Interviewer: The target is the bacterial ribosomal silencing factor RsfS: MTDPSEELTPYLSVVFGRKPRSVTAIDVRSLTSYTDTLIIVEAGSHRQVTSLAENIVTGLKAKNILSLGTEGIKEGEWALLDYGSPIIHIFETKAKAFYDLEGLWSDAPRLDLSGFETALKSPKDPS

The starting binder is a nanobody: QVQLQESGGGLVQAGGSLRLSCTYSGQTSSLVSMGWFRQAPGKERETVATIIIYSGRTQYADAVKGRFTISRDNAKDTVYLEMNSLKPEDTAVYYCASGTLDSRLRPRANWGQGTQVTVSS

Structure prediction before any mutation:
């Protein structure tokens, strides 16, 4: 695992602030030219996928970071938030298992997200 | 693109069995998964069973565990759903679907036409 670049901080802060079921960040620079980082977010329901996607877009907009495009938010099986780099994929649990991006890219470097997990946990437990 | 052809649906009495087949072809190098889904009248489409192509790992809906089996014949580019101990609540249109990743790593689904399974009491 490697540390995420500082450019990823606003994205990871906003993502973890919305209490996803899980988050994985993958460095894909050696595997494709379309982006540097995939952020894979898991949600427990279709409704949560939609809510996470909308709240992440709004939270990043408040930081003056605008998406280049979005897809799938309404349906809530899978949503894509395209920021150039990163690209954020939000999957409901069954959809995440169906596409298995983490397994497909098992050899790609993972980023160490522990600093975001501990720093951005639930508001009722501020550290 | 991945193209899908389903077969094997029909009418069966409760307690009976059916085997659905789904043959896939076309641009299969981007194929990561196959699955069976179903939609009963007035209900949303739901997952029945899935299989990851490169690992063979399977998943099942709770309602069908122990009764249905998904499998793949790599030599025939075919995925099967063996349905045993069928119940009237299994009545639905069953769809085969493929999961692929496009060149921008976006998940894409392709759907078959659907095949009717009717389980009479």
């Amino acid at each position: 695992m490697t540390d995420p670049s500082e450019e990823l901080t606003p994205y990871l802060s906003v993502v973890f602030g919305r209490k996803p079921r899980s988050v994985t960040a993958i460095d894909v620079r050696s595997l494709t030219s379309y982006t540097d980082t995939l952020i894979i977010v898991e949600a427990g329901s279709h409704r949560q996928v939609t809510s996470l996607a909308e709240n992440i877009v709004t939270g990043l907009k408040a930081k003056n970071i605008l998406s280049l495009g979005t897809e799938g938010i309404k349906e809530g099986e899978w949503a894509l938030l395209d920021y150039g780099s990163p690209i954020i994929h939000i999957f409901e649990t069954k959809a995440k298992a169906f596409y298995d991006l983490e397994g497909l890219w098992s050899d790609a470097p993972r980023l160490d997200l522990s600093g975001f997990e501990t720093a951005l946990k639930s508001p009722k437990d501020p550290s | 693109q991945v193209q899908l052809q389903e077969s094997g649906g029909g009418l069966v009495q409760a307690g009976g069995s059916l085997r659905l087949s789904c043959t896939y072809s076309g641009q299969t190098s981007s194929l990561v998964s196959m699955g069976w889904f179903r939609q009963a009248p007035g209900k949303e489409r739901e997952t029945v069973a899935t299989i990851i192509i490169y690992s063979g790992r399977t998943q099942y809906a709770d309602a069908v565990k122990g009764r249905f089996t998904i499998s793949r014949d790599n030599a025939k580019d075919t995925v099967y759903l063996e349905m045993n101990s069928l119940k009237p609540e299994d009545t639905a249109v069953y769809y085969c679907a493929s999961g692929t990743l496009d060149s921008r790593l976006r998940p894409r689904a392709n759907w078959g036409q659907g095949t009717q399974v009717t389980v009479s009491s």

How does it sit?

Designer: The structures and binding changes here all come from computation, not measurement, and numbering runs sequentially along each chain. The binder's Ser33, Phe37 and Thr50 gather around the target's Phe98. Its CDR2 loop meets the target's Asp100, Gly103 and Leu104, while CDR3 reaches across Tyr99 to a strand surface carrying Glu71, Trp78 and Phe91.

Interviewer: The first step is Arg108Tyr in CDR3, where the arginine forms a salt bridge with the target's Glu71. Is the variant a stronger or weaker binder than the start?

Designer: Much weaker, by prediction. No reliable binding pose emerges. Losing the charge pair may matter, or the ring may fit poorly.

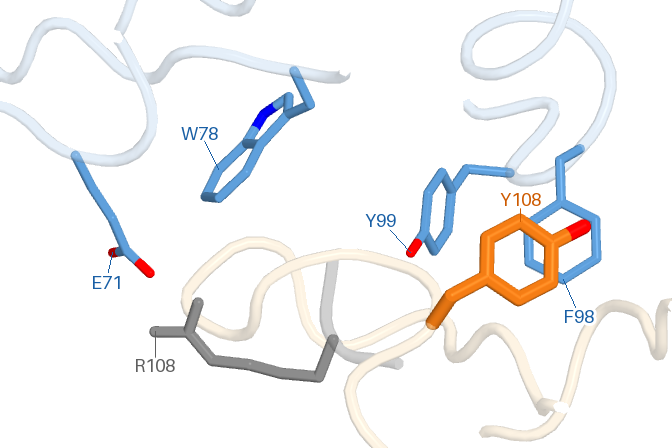
Arg108Tyr overlaid on the earlier pose near the target's Glu71 and Trp78, with the old side chain gray, the new one orange and target residues blue. Dashes in these pictures mark polar contacts in a single prediction; some don't hold up in repeat predictions, and the text doesn't count them.

Interviewer: In CDR2, Ile52 rests against the target's Asp100. Is Ile52Tyr worth it?

Designer: Probably, yes. A gain in binding is predicted. Tyrosine keeps that contact and adds a hydrogen bond to the backbone of the target's Ala97, so its longer reach and polar tip seem to suit the spot. This becomes the running best.

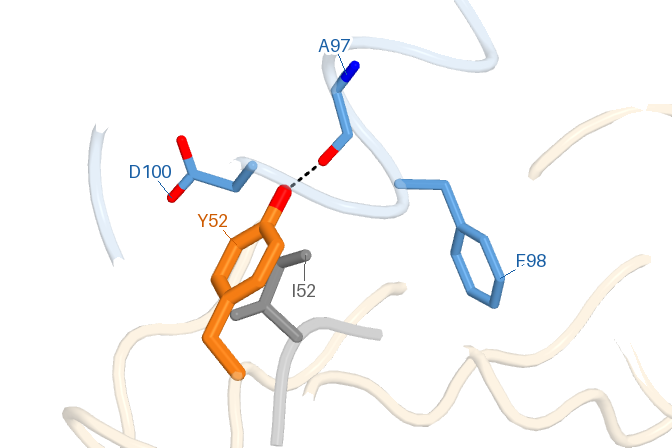
Ile52Tyr beside the target's Ala97, Phe98 and Asp100.

Interviewer: Give a verdict on Tyr52Leu, replacing that link to Ala97 and Asp100: tighter, looser or the same?

Designer: Looser, the prediction says. Leucine touches only Asp100, as isoleucine did, suggesting that an aliphatic side chain falls short here. Tyr52 stays.

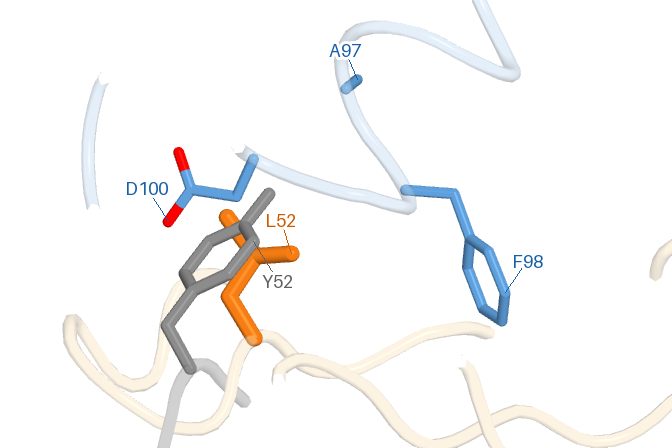
Tyr52Leu beside the target's Ala97, Phe98 and Asp100.

Interviewer: Nearby, the binder's Tyr54 lies against the target's Leu104. Could Tyr54Trp give a tighter hold?

Designer: No, the expected hold stays similar. Tryptophan covers the same leucine, and its larger ring apparently finds nothing extra. The running best keeps tyrosine.

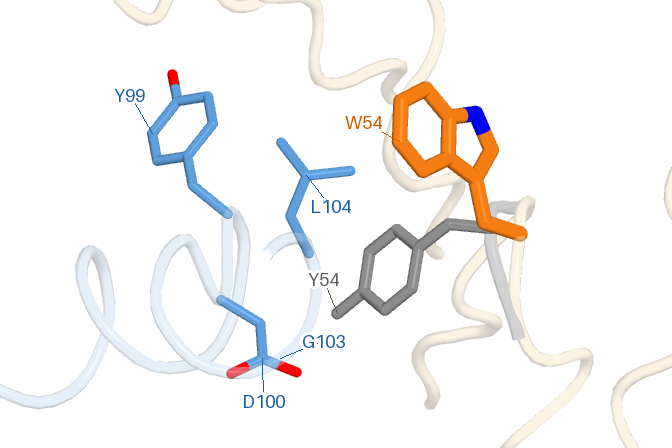
Tyr54Trp near the target's Gly103 and Leu104.

Interviewer: Next come Ala97Phe and Ala109Val in CDR3. The binder's Ala97 grazes the target's Phe98, and Ala109 hydrogen-bonds through its backbone to the target's Tyr99. Tell me if the pair compromises binding.

Designer: Yes, severely in the model, leaving no dependable pose. Added bulk may crowd the target's rings, though neither replacement can be blamed alone. Both are dropped.

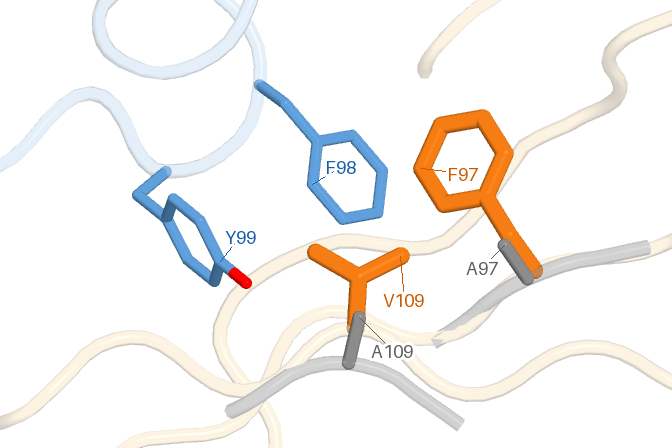
Ala97Phe and Ala109Val overlaid on the earlier pose by the target's Phe98 and Tyr99.

Interviewer: Rate Tyr52Ile with Tyr54Phe, where the tyrosines meet the target's Ala97, Asp100 and Leu104.

Designer: Harmful to predicted binding. Ile52 loses the Ala97 hydrogen bond, and Phe54 finds no lasting contact. Undoing the earlier gain at 52 could explain the decline, so the cost of Phe54 is unclear. Both tyrosines stay.

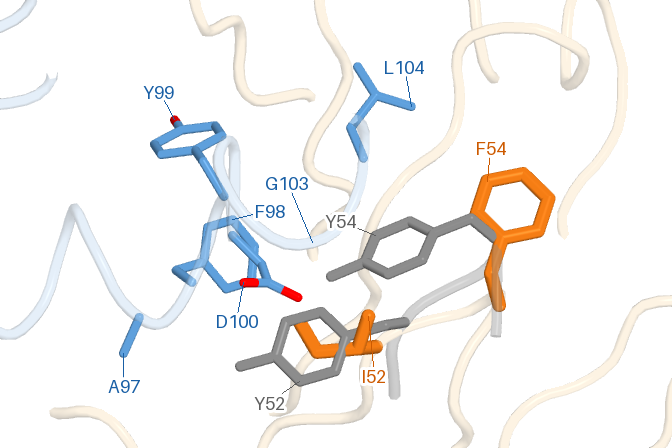
Tyr52Ile and Tyr54Phe along the target's Ala97, Asp100 and Leu104.

Interviewer: In the running best, CDR3's Arg106 pairs with the target's Glu71 and leans on Trp78. Is the Arg106Thr variant stronger or weaker?

Designer: Far weaker, as computed, with no convincing placement. Arginine offers both a positive charge for the glutamate and a long side chain to lay against the ring. Threonine presumably does neither job, and Arg106 remains.

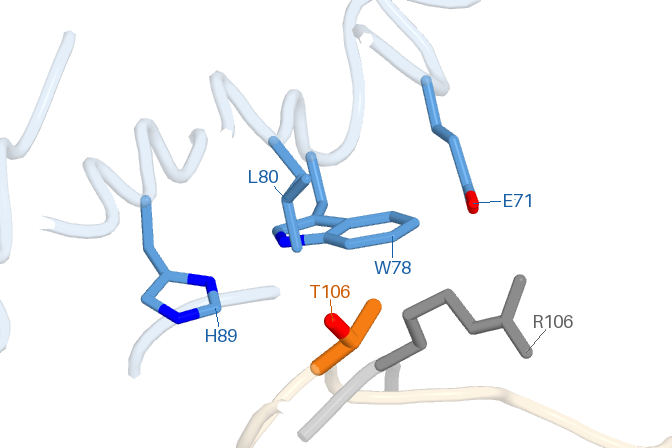
Arg106Thr near the target's Glu71, Trp78 and Leu80.

Interviewer: The binder's Gly35 in CDR1 and Gly99 in CDR3 both brush the target's Phe98, and Gly99 also brushes Tyr99. Is Gly35Leu with Gly99Ser worth it?

Designer: Probably not; binding is predicted to fall sharply, and the pose becomes uncertain. The glycines may leave room for the target's rings, but the pair hides which matters more. Both glycines stay.

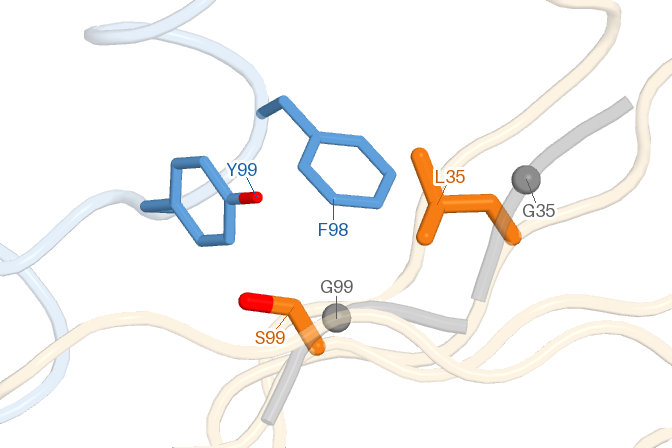
Gly35Leu and Gly99Ser by the target's Phe98 and Tyr99.

Interviewer: CDR1's Ser33 touches the target's Phe98 and hydrogen-bonds to its backbone. Your verdict on Ser33Gly?

Designer: Much looser in the prediction, without a trustworthy pose. Glycine removes the hydroxyl and adds flexibility, either of which could unsettle this anchor. Serine is kept.

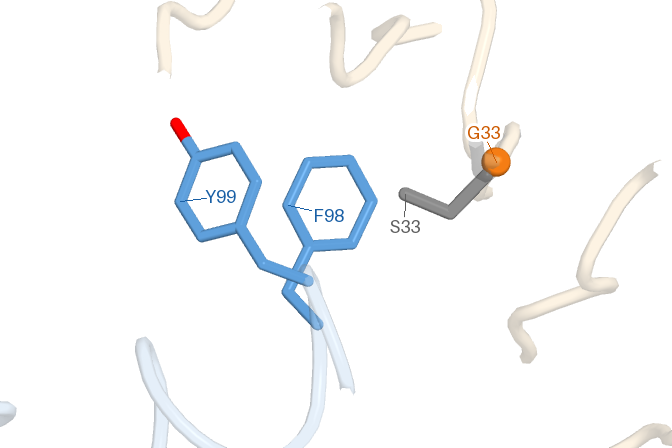
Ser33Gly overlaid on the earlier pose by the target's Phe98 and Tyr99.

Interviewer: Back to the binder's Gly99, just skimming the target's Phe98 and Tyr99. Could Gly99Leu alone tighten the hold?

Designer: No, a far looser hold is expected, and no clear pose forms. Leucine probably lacks room, or the loop needs a backbone shape that glycine allows. A faint contact need not mean space to fill. Gly99 stays.

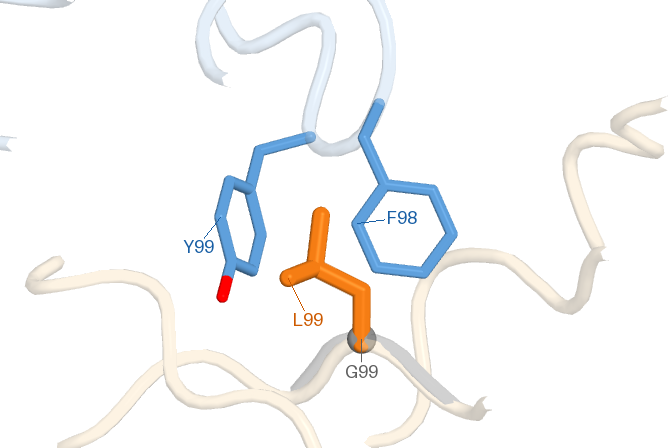
Gly99Leu overlaid on the earlier pose by the target's Phe98 and Tyr99.

Interviewer: CDR3's Leu101 touches the target's own Leu101. Tell me if Leu101Tyr compromises binding.

Designer: It doesn't; it strengthens predicted binding. The ring nestles among the target's Tyr99, Leu101 and Leu104, and the tyrosine hydrogen-bonds to Tyr99's backbone. That fuller fit seems to outweigh losing the binder's Arg108 salt bridge and Ala109 hydrogen bond, so that bridge is evidently dispensable here. This is the new running best.

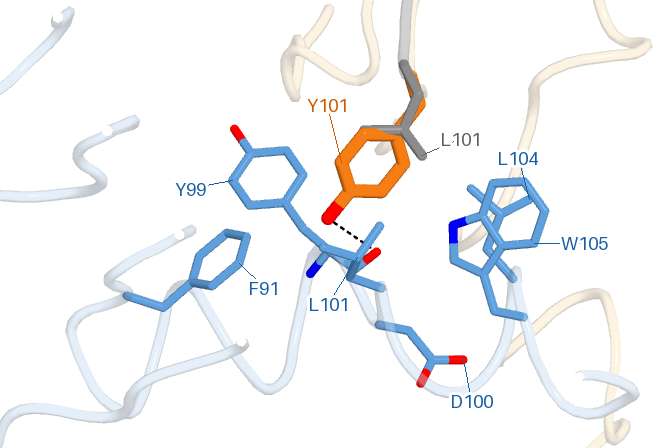
Leu101Tyr among the target's Tyr99, Leu101 and Leu104.

Interviewer: Rate Ser33Gly with Tyr101His, changing the anchor on the target's Phe98 and the ring among its Tyr99, Leu101 and Leu104.

Designer: Very harmful, most likely, with no credible pose predicted. Ser33Gly did that alone earlier, so this says little about histidine. Neither is adopted.

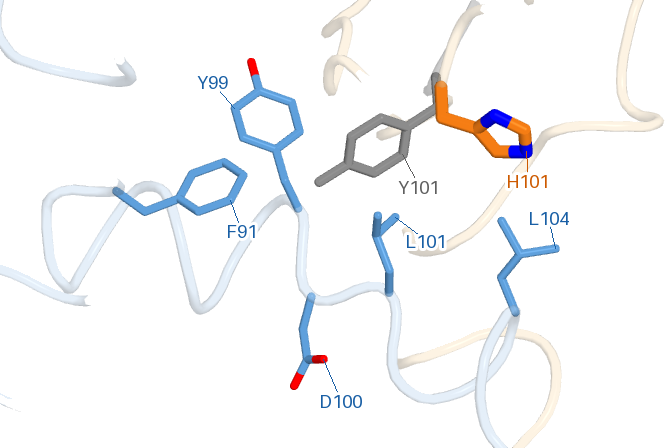
Tyr101His near the target's Tyr99, Leu101 and Leu104.

Interviewer: Now Tyr101His, in that same hollow, comes with Gly99Ile, at the glycine bordering the target's Phe98 and Tyr99. Stronger or weaker than the running best?

Designer: Far weaker by prediction, and again the placement is unresolved. Isoleucine may disturb position 99 as leucine did, so histidine's share remains unknown. The running best stands.

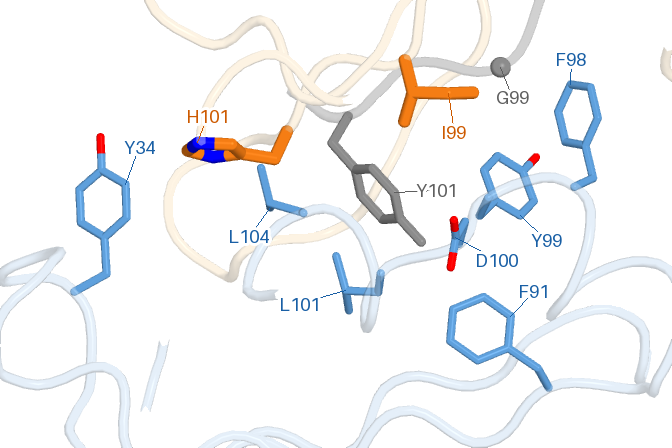
Gly99Ile and Tyr101His near the target's Phe98, Tyr99 and Leu104.

Interviewer: In CDR3, Thr100 hardly reaches the target's Tyr99, while Leu105 contacts its Tyr34, Leu38 and Trp105. Is Thr100Tyr with Leu105Met worth it?

Designer: Probably, yes. Binding is predicted to improve, and both join the running best. Tyr100 still only grazes Tyr99, and Met105 keeps Tyr34 and Trp105 but loses Leu38. Elsewhere, the binder's Tyr54 gains contact with the target's Gly103, while Tyr52 loses its Ala97 hydrogen bond. These contacts don't explain the gain, and neither replacement can take sole credit.

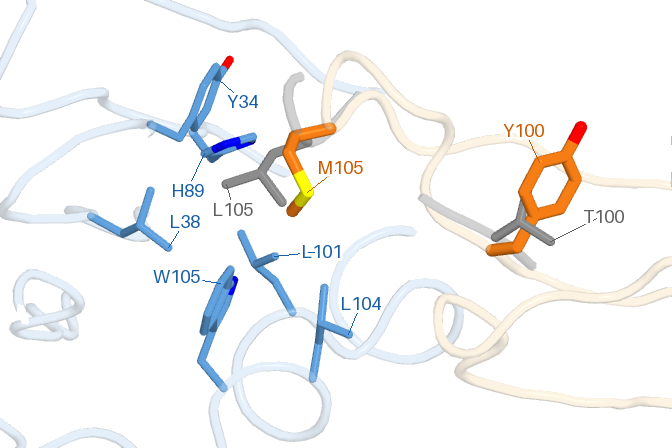
Thr100Tyr and Leu105Met near the target's Tyr34, Leu38 and Trp105.

Interviewer: The binder's Tyr101 still hydrogen-bonds to the target's Tyr99 backbone and sits against its two leucines. Give a verdict on Tyr101Phe.

Designer: Looser, as modelled. Phenylalanine keeps the packing and even reaches the target's Phe91, but the hydrogen bond disappears. Since only a hydroxyl is removed, that bond probably matters. Tyr101 stays.

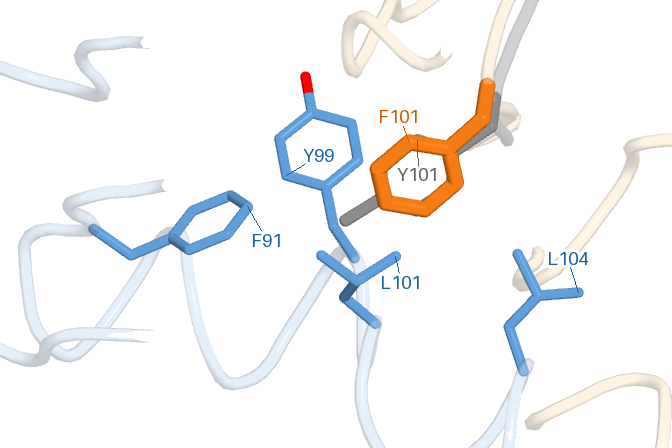
Tyr101Phe among the target's Phe91, Tyr99, Leu101 and Leu104.

Interviewer: Tyr52 rests on the target's Ala97 and Asp100, and Tyr54 on its Gly103 and Leu104. Could Tyr52Lys with Tyr54Lys give a tighter hold?

Designer: No, a looser one is predicted. Lys52 keeps both contacts but forms no salt bridge with Asp100. Lys54 trades its packing for a hydrogen bond to the target's Ser106. Flexible charged chains probably cover this surface less well than rings, though the two effects can't be separated. Neither is kept.

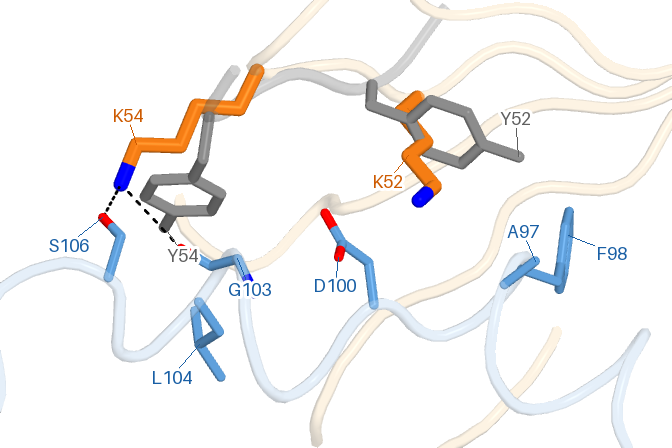
Tyr52Lys and Tyr54Lys near the target's Asp100, Leu104 and Ser106.

Interviewer: Which design is best overall?

Designer: The one carrying Ile52Tyr, Thr100Tyr, Leu101Tyr and Leu105Met. It is predicted to bind far better than the start, with a confidently modelled interface.

Its sequence is: QVQLQESGGGLVQAGGSLRLSCTYSGQTSSLVSMGWFRQAPGKERETVATIYIYSGRTQYADAVKGRFTISRDNAKDTVYLEMNSLKPEDTAVYYCASGYYDSRMRPRANWGQGTQVTVSS

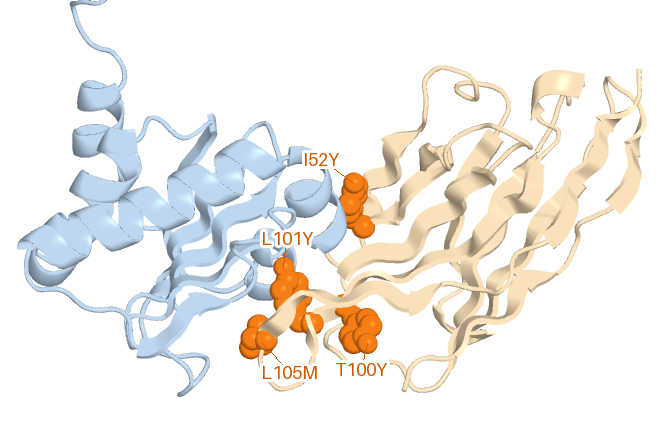
The final complex, with the target pale blue, the binder pale orange and side chains differing from the start as orange spheres.

Interviewer: What does this target want from a binder?

Designer: The predictions favor aromatic cover along the target's stretch from Ala97 to Leu104: tyrosine at binder position 52, tyrosine or tryptophan at 54, and tyrosine at 101, supplying both a ring and a hydrogen bond. Around the target's Phe98, they favor Ser33 as a small polar anchor, with Phe37 alongside and glycine at 99. Farther along, the binder's Arg106 supplies charge for the target's Glu71 and packing for Trp78, Pro107 fits against the aromatic rings, and hydrophobic Met105 meets Tyr34 and Trp105.

They disfavor bulk at binder position 99, stripping Ser33 or Arg106, tyrosine at 108, aliphatic residues at 52 and paired lysines in CDR2. Enlarging positions 35, 97 and 109 also looks risky, though the evidence there comes only from paired replacements.